# Remodelling a Nanobody Interface on a DUF3572 Domain Protein

The target was a DUF3572 domain-containing protein from Rhodobacterales, and the binder was a nanobody (VHH). Every structure here was modelled and every binding outcome predicted from such models; nothing was measured.

Target sequence: MKNKEYAEVKALEALNWLSKNPDRLADFLHLNGASISDIFERSKDPEFLVFIIEYCLSSDEIAIECSYALSIKPEELMEILSLLPGGDSYNWT

Starting nanobody sequence: QVQLVESGGGLVQAGGSLRLSCAASGFIDGIHIAHWYRQAPGKEREWVAAIFINSGVTHYADSVKGRFTISRDNAKNTVYLQMNSLKPEDTAVYYCNVRQRKGPFGSETYWGQGTQVTVSA

The two are predicted to dock like this:
């Protein structure tokens, strides 16, 4: 069964994978206009985890690498994103 | 501010096709993802498709894979949804949505007004 807690755990695993891949981490930080200190301050915030999964989904190559590290199929990344706070935001304004 | 204008909805027979457009205007710098959502009467809104604006990478809900194609024309700041092999269950108001980056780990989301798609048996 997949739920919000599962999605948060998987997103934290994705962050850990990112921290072990310097080129991907640098790319992620650059795309978000951020520094490593921003990650340390935000890493426990569920709304931050959305940016990690969005990064993984931004390229087929990254999605394959990330999903392999997480022992999931790449198509599961969209499901994870939809379960995270802010990842499936349906605000009408 | 970003303004989104959807068009292309209408009435079509089952098996038919429609192409929806979502034109973005205003301060569009930083838009990095566009989505299509739909909401049928009496149902919750559901996600349909997404496209990453720069890379062109696409994702689809299982219910529309193989029938719908999301695309973009960055020169026109427009996102499209090509809907083929339409079924009565595709009847809904279709909304486009974009996410715009706002500094380190910040974003804003903008929605269009929606366009009605009706598929008759």
């Amino acid at each position: 069964m997949k739920n919000k807690e599962y999605a948060e755990v998987k997103a934290l695993e994705a962050l850990n994978w990112l921290s072990k891949n310097p080129d991907r981490l640098a790319d992620f930080l650059h795309l978000n206009g951020a520094s490593i200190s921003d990650i340390f301050e935000r890493s426990k915030d569920p709304e931050f985890l959305v940016f990690i999964i969005e990064y993984c989904l931004s390229s087929d190559e990254i999605a394959i690498e990330c999903s392999y590290a997480l022992s999931i199929k790449p198509e599961e990344l969209m499901e994870i994103l939809s379960l995270l706070p802010g990842g499936d935001s349906y605000n009408w304004t | 501010q970003v303004q989104l204008v959807e068009s292309g909805g209408g009435l079509v027979q089952a098996g038919g096709s429609l192409r929806l457009s979502c034109a973005a205007s205003g301060f569009i710098d930083g838009i990095h993802i566009a989505h299509w959502y739909r909401q049928a009467p009496g149902k919750e809104r559901e996600w349909v498709a997404a496209i990453f604006i720069n890379s062109g990478v696409t994702h689809y809900a299982d219910s529309v894979k193989g029938r719908f194609t999301i695309s973009r024309d960055n020169a026109k700041n427009t996102v499209y949804l090509q809907m083929n092999s339409l079924k009565p269950e595709d009847t809904a108001v279709y909304y486009c949505n974009v996410r715009q980056r706002k500094g380190p780990f910040g974003s804003e989301t903008y929605w269009g007004q929606g366009t009605q798609v009706t598929v008759s048996a």

Residues are numbered sequentially along each chain as shown, not by an antibody scheme.

The site on the target was mostly helical. At one end, Phe28, Ile39, Phe48 and Phe51 formed a greasy pocket, with Asp38 and Arg42 at its edge. Glu54, Leu57 and Ser58 followed, then Met78, and finally a stretch from Ser89 to Trp92.

In the starting model, the binder's CDR3 placed Phe105 in the pocket and paired Arg99 with the target's Glu54. Its CDR2 covered Leu57 and Ser58 through Phe52, Val57 and His59. Framework residues Tyr37, Arg45 and Trp47 reached Tyr90, Trp92 and Met78. This design was the first reference.

## Phe52Asn and Gly106Ile

The Phe52Asn, Gly106Ile double mutant was predicted to bind the target less strongly than the reference, which was kept. In CDR2, Phe52 had lain against the target's Glu54, Leu57 and Ser58; in CDR3, Gly106 had only grazed Phe51. The mutant's pose was too uncertain to read new contacts. Asparagine is smaller and polar, so it probably covered Leu57 less well, but the two mutations were not separated.

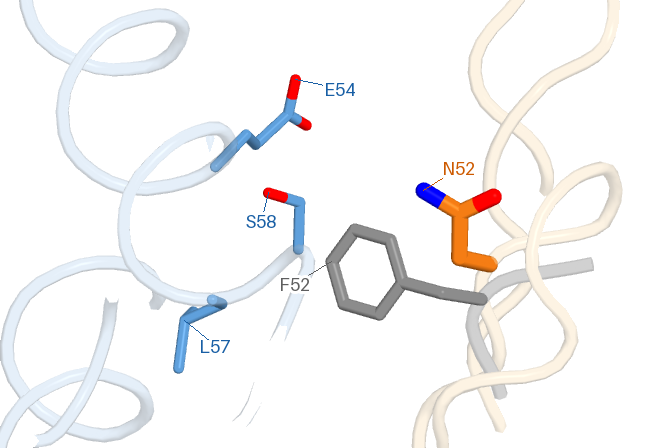
Close-up of Phe52Asn (old side chain gray, new one orange) with target residues Glu54, Leu57 and Ser58 in blue. Here and below, any dashes link polar atoms that lie close in one sampled model; the discussion ignores those that don't recur across predictions.

## Ile33Leu and Gly106Glu

Together, Ile33Leu in CDR1 and Gly106Glu in CDR3 were predicted to favor binding to the target, and this mutant became the reference. Leu33 kept its predecessor's contact with the target's Glu54. Glu106 made light contact with Arg42 as well as Phe51, and the binder's Ala50 now met Met78. A negative charge near Arg42 may have helped, though the pair leaves the credit undivided.

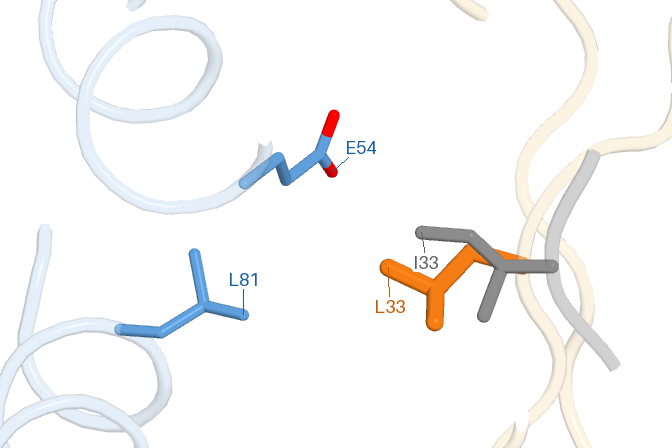
Close-up of Ile33Leu with target residues Glu54 and Leu81.

## Phe52Leu and Ser55Lys

In silico, the affinity of the Phe52Leu, Ser55Lys mutant declined sharply relative to the reference, which stayed in place. Both mutations were in CDR2. Phe52 had covered the target's Glu54, Leu57 and Ser58, while Ser55 had lightly touched Ser58. No reliable contacts could be read for either replacement. Leucine is greasy but lacks the flat aromatic ring, a possible reason for the loss if position 52 was responsible.

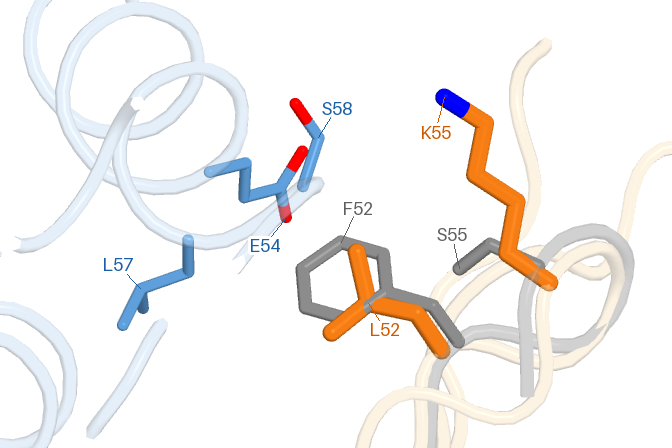
Close-up of Phe52Leu and Ser55Lys with target residues Glu54, Leu57 and Ser58.

## Glu106Ile

In the Glu106Ile mutant, the predicted bond with the target was about as strong as in the reference, which was retained. The CDR3 glutamate had made light contact with the target's Arg42 and Phe51; isoleucine rested more firmly on Arg42. Nonpolar contact apparently made up for the lost charge.

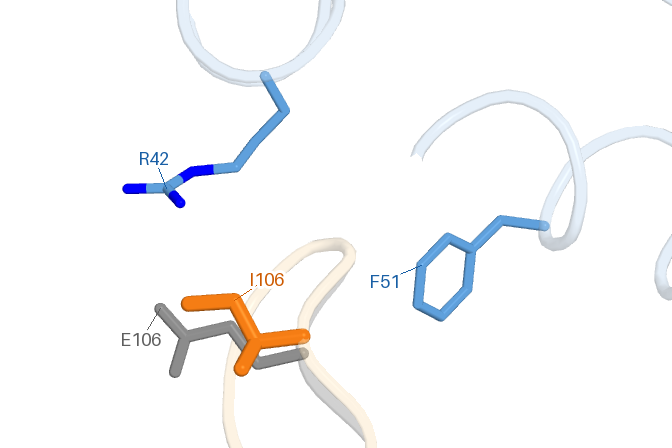
Close-up of Glu106Ile with target residues Arg42 and Phe51.

## Arg99His and Glu108Thr

The mutant carrying Arg99His and Glu108Thr, both in CDR3, was predicted to bind less strongly than the reference, so neither mutation was carried forward. Arg99 had packed against the target's Glu54 and formed a salt bridge with it; His99 merely grazed that residue. Position 108 touched Asn91 lightly before and after. Ser55 gained a hydrogen bond to the backbone of Ser58, while Ala50 lost Met78. Losing arginine's dependable positive charge is the likelier cause, though the mutations were not tested apart.

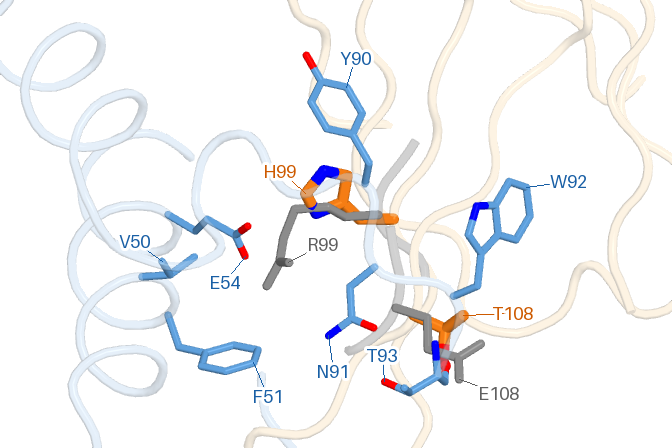
Close-up of Arg99His and Glu108Thr with nearby target residues including Glu54, Tyr90 and Asn91.

## Ala50Gly

Ala50Gly, a single mutation in CDR2, was predicted to disfavor binding to the target, and the reference stood. The alanine had rested on the target's Met78; glycine made no lasting contact. Removing the methyl group probably cost some nonpolar contact, and glycine can also loosen a backbone.

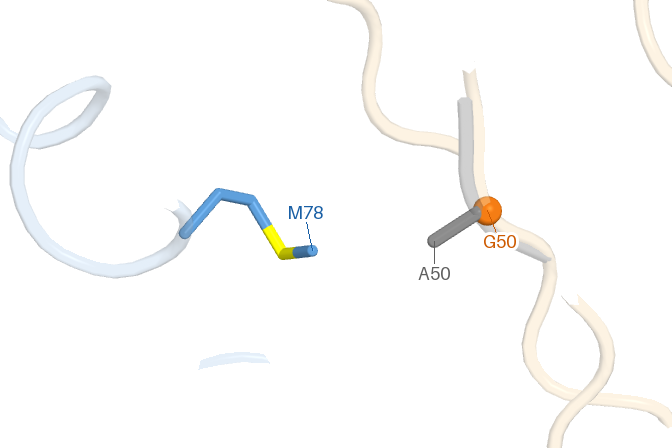
Close-up of Ala50Gly with target residue Met78.

## Pro104Val and Phe105Lys

In silico, the Pro104Val, Phe105Lys mutant's affinity fell far below that of the reference, which was kept. In CDR3, Pro104 had sat against the target's Gly33 and Ala34. Phe105 had filled the pocket, touching Phe28, Ile39, Phe48 and Phe51 among others, while its backbone hydrogen-bonded to Arg42. The mutant gave no trustworthy pose. A charged lysine suits neither a greasy pocket nor a neighboring arginine, although Pro104Val may have contributed.

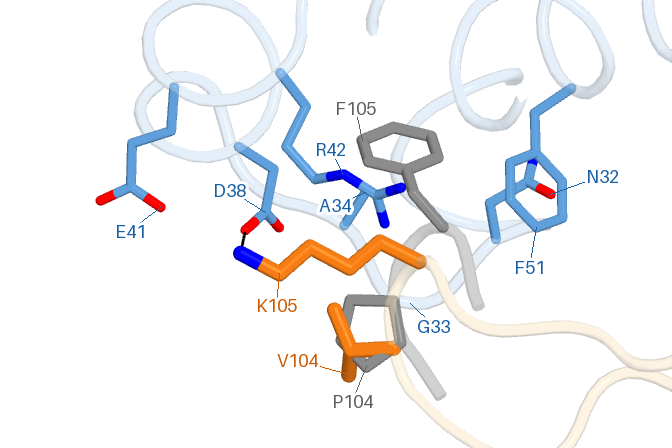
Close-up of Pro104Val and Phe105Lys with target residues including Ala34, Asp38, Arg42 and Phe51.

## Phe105Ser and Glu106Val

In the Phe105Ser, Glu106Val mutant, the bond with the target was predicted to be much weaker than in the reference, which remained unchanged. Phe105 had again filled the target's pocket, and Glu106 had lightly touched Arg42 and Phe51. The new contacts could not be modelled with confidence. Serine is too small and polar to replace a phenyl ring there. Isoleucine at 106 had been tolerated, which points suspicion toward position 105 without proving it.

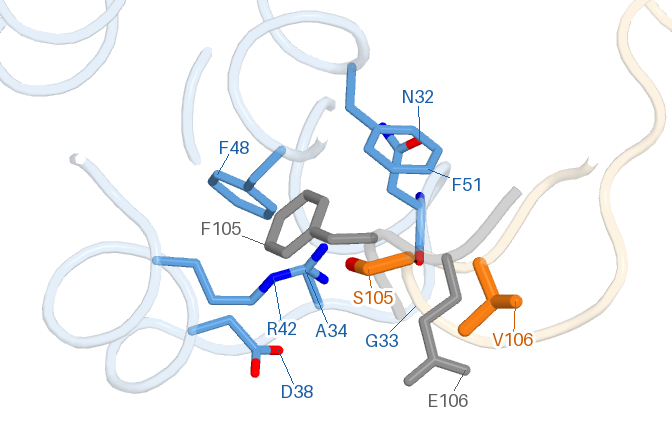
Close-up of Phe105Ser and Glu106Val with target residues including Arg42, Phe48 and Phe51.

## Ser55Lys

Tested alone, the Ser55Lys mutant was predicted to bind about as strongly as the reference, and was not carried forward. In CDR2, both serine and lysine made only slight contact with the target's Ser58. Elsewhere, the binder's Arg101 gained a hydrogen bond to Asn32. With so little contact at stake, a neutral result is unsurprising. It also suggests that Phe52Leu caused most of the damage in the earlier pair.

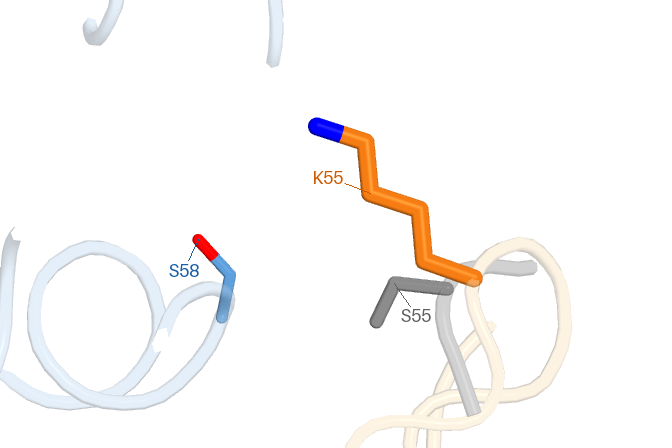
Close-up of Ser55Lys with target residue Ser58.

## Arg101Val and Thr109Val

Arg101Val and Thr109Val, both in CDR3, were together predicted to disfavor binding strongly, leaving the reference as it was. Arg101 had lightly touched the target's Leu31 and Asn32, and Val101 made no steady contact. At position 109, a backbone hydrogen bond to Asn91 gave way to light touches on Ser89, Tyr90 and Asn91. Ala50 also lost Met78. Valine cannot offer arginine's charge or hydrogen bonding, but these modest contacts do not fully explain so large a drop.

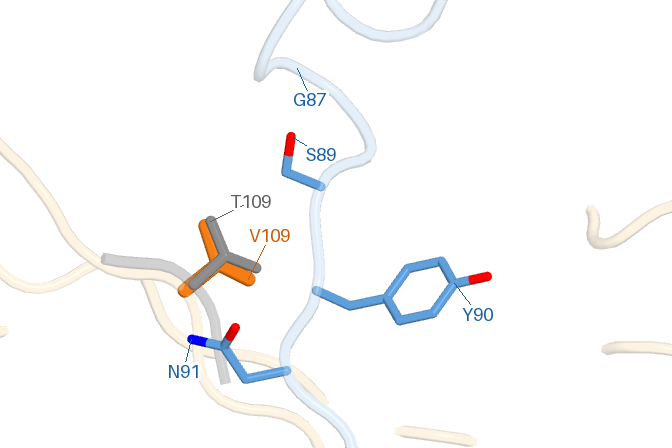
Close-up of Thr109Val with target residues Gly87, Ser89, Tyr90 and Asn91.

## Phe52Arg and Arg99Tyr

In silico, the Phe52Arg, Arg99Tyr mutant's affinity dropped far below the reference, which held its place. Phe52 had covered the target's Glu54, Leu57 and Ser58, and Arg99 had formed its salt bridge with Glu54. No dependable pose emerged. Tyrosine carries no positive charge to pair with Glu54, and arginine at 52 evidently did not compensate; the shares of blame remain unknown.

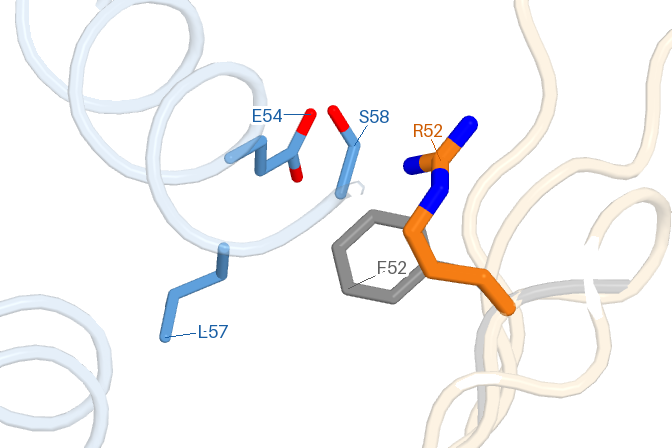
Close-up of Phe52Arg, laid onto the earlier design's pose, with target residues Glu54, Leu57 and Ser58.

## His59Leu and Gly103Gln

In the His59Leu, Gly103Gln mutant, the predicted bond with the target was far weaker than in the reference, which was retained. In CDR2, His59 had packed on the target's Leu57 and Met78, its side chain hydrogen-bonding to the backbone of Leu57. In CDR3, Gly103 had just touched Asn32. The new pose was unreliable. Leucine cannot make histidine's hydrogen bond, a plausible cost, but bulkier Gln103 may also have interfered.

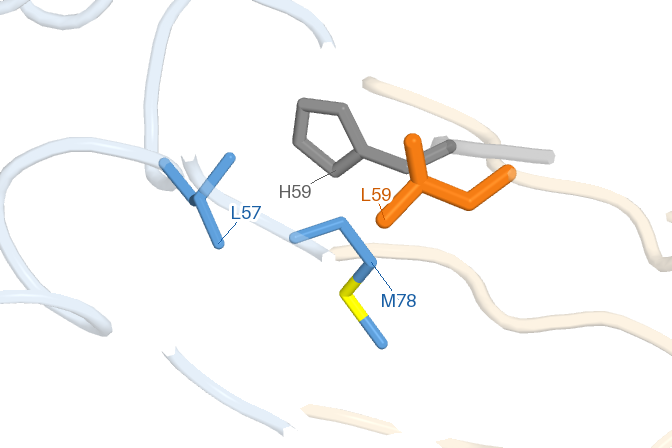
Close-up of His59Leu with target residues Leu57 and Met78.

## Val57Thr

The Val57Thr mutant was predicted to bind the target more strongly than the reference, and it became the new one. Val57, in CDR2, had packed on the target's Ser58. Thr57 touched both Ser58 and Ser59, and its side chain hydrogen-bonded to the backbone of Ser58. Ser55 gained a similar bond, while Ala50 lost Met78. Threonine is close to valine in size but brings a hydroxyl, which probably suited this polar patch.

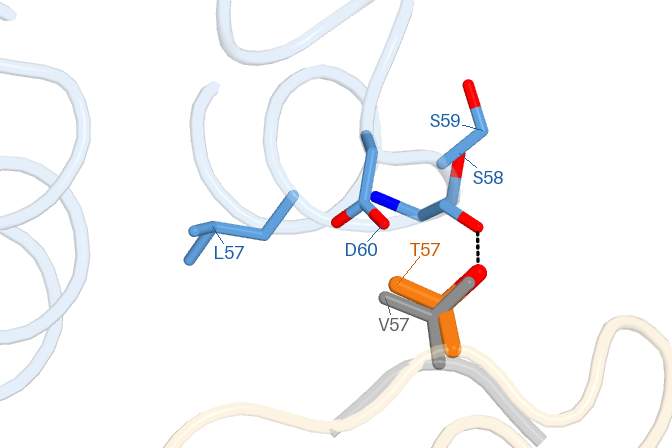
Close-up of Val57Thr with target residues Leu57, Ser58, Ser59 and Asp60.

## Thr109Asn

Thr109Asn in CDR3 was predicted to have a neutral influence on binding, and the reference did not change. Threonine had made no steady contact in this reference; asparagine packed on the target's Ser89 and hydrogen-bonded to it. The added polar contact apparently brought no net gain, and the contacts do not show why.

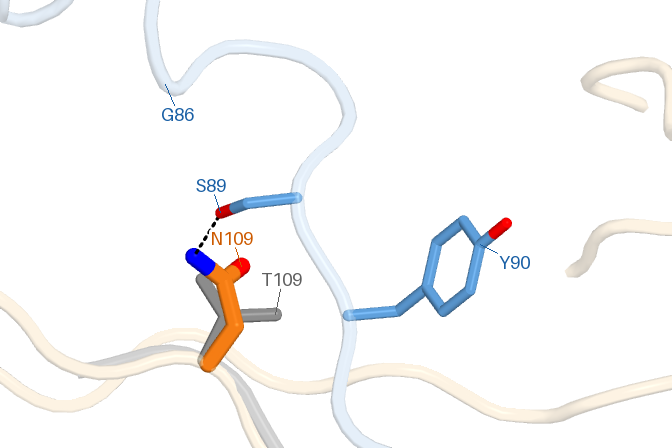
Close-up of Thr109Asn with target residues Gly86, Ser89 and Tyr90.

## Phe52Pro and Ser107Gly

In silico, the affinity of the Phe52Pro, Ser107Gly mutant declined severely relative to the reference, which was kept. Phe52 had covered the target's Glu54, Leu57 and Ser58 from CDR2, and Ser107 had packed on Phe51 from CDR3. Neither new contact could be placed confidently. Proline lacks the aromatic ring, a likely loss, while glycine removed the side chain at 107; the pair does not separate these effects.

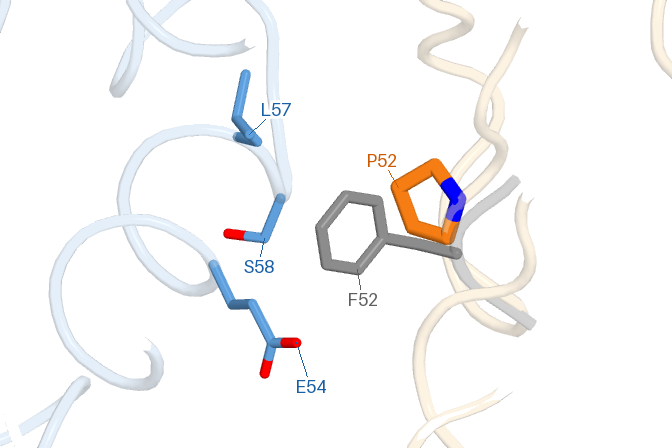
Close-up of Phe52Pro with target residues Glu54, Leu57 and Ser58.

## Ser107Phe

In the Ser107Phe mutant, the bond with the target was predicted to be much weaker than in the reference, which stayed. Both side chains packed on the target's Phe51, but with phenylalanine the binder's Arg99 no longer packed on Glu54. The large ring probably needed more room than this part of CDR3 could give, despite its match to an aromatic neighbor.

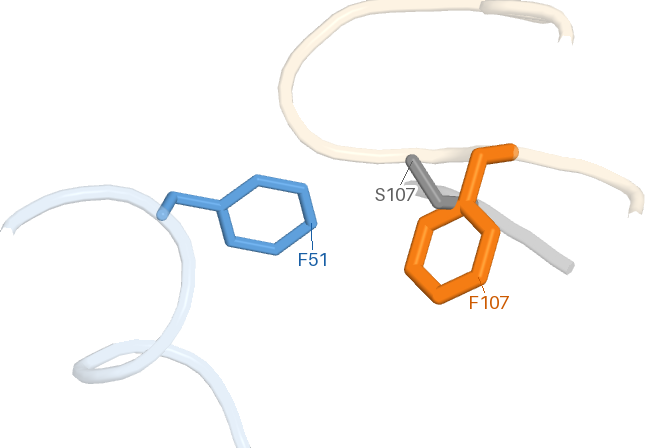
Close-up of Ser107Phe with target residue Phe51.

## His32Phe and Ser107Ala

The mutant combining His32Phe in CDR1 with Ser107Ala in CDR3 was predicted to bind more strongly than the reference, and both mutations were carried forward. His32 had grazed the target's Glu54, whereas Phe32 packed against it. Ala107 kept serine's contact with Phe51. The larger ring at 32 and the less polar residue at 107 may each have helped; their shares are unknown.

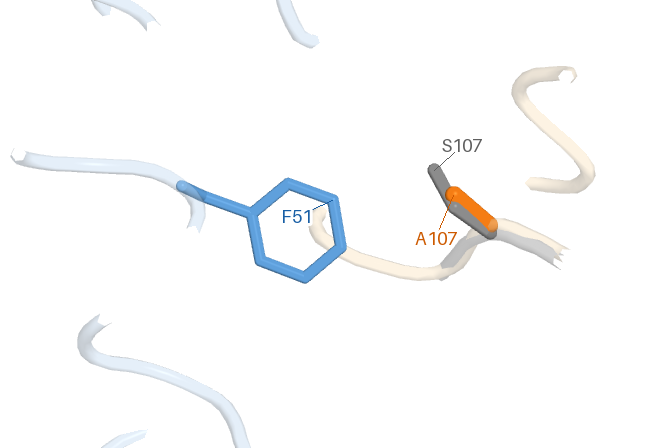
Close-up of Ser107Ala with target residue Phe51.

## Glu106Ile and Thr109Asn

Glu106Ile and Thr109Asn, both in CDR3, were together predicted to be neutral for binding, and the reference was left unchanged. Glu106 had formed a salt bridge with the target's Arg42; Ile106 packed on that residue instead. Contact with Ser89 lightened at position 109, and Pro104 lost a backbone hydrogen bond to Arg42. Nonpolar packing may again have offset the lost charge.

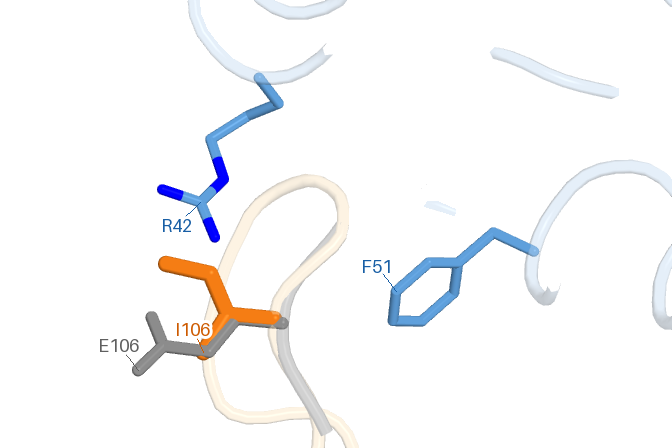
Close-up of Glu106Ile with target residues Arg42 and Phe51.

## The final design

The overall best was the His32Phe, Ser107Ala mutant, which also carried Ile33Leu, Val57Thr and Gly106Glu. It was predicted to bind far more strongly than the starting nanobody, with a confidently modelled interface.

Final nanobody sequence: QVQLVESGGGLVQAGGSLRLSCAASGFIDGIFLAHWYRQAPGKEREWVAAIFINSGTTHYADSVKGRFTISRDNAKNTVYLQMNSLKPEDTAVYYCNVRQRKGPFEAETYWGQGTQVTVSA

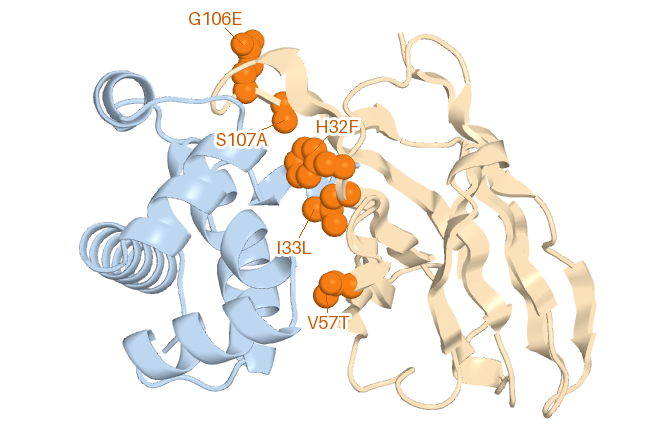
The whole final complex, with the target pale blue, the binder pale orange and the side chains that differ from the start shown as orange spheres.

## What this target wants from a binder

The predictions favored an aromatic anchor at each end of the main contact. Binder position 105 needed a large, greasy ring for the pocket around the target's Phe28, Phe48 and Phe51; lysine and serine both came with heavy losses, though always alongside a second mutation. Position 52 likewise favored phenylalanine over Glu54 and Leu57. Asparagine, leucine, arginine and proline all accompanied losses, and leucine gave the clearest case because its partner, Ser55Lys, was neutral alone.

Around Glu54, the predictions favored keeping arginine at 99 for its positive charge, while Phe32 and Leu33 belonged to improved pairs. Along Ser58 and Ser59, threonine at 57 was the best-supported gain, since it was tested alone. Histidine at 59 and arginine at 101 looked worth keeping, though only paired mutations tested them.

Size mattered at the smaller positions. Position 107 favored a small side chain: phenylalanine alone was very costly, and alanine appeared in an improved pair. Glycine at 50 was worse than alanine, yet Ala50's contact with Met78 was absent from a better design, so that contact alone is no reliable guide. Positions 55 and 106 were more forgiving: lysine was neutral at 55, and isoleucine matched glutamate at 106. At 109, asparagine was tolerated, while valine was tested only in a poor pair.

The next designs should therefore protect the two phenylalanines and the Arg99 charge, avoid bulk at 107, and test the unresolved pairs one mutation at a time.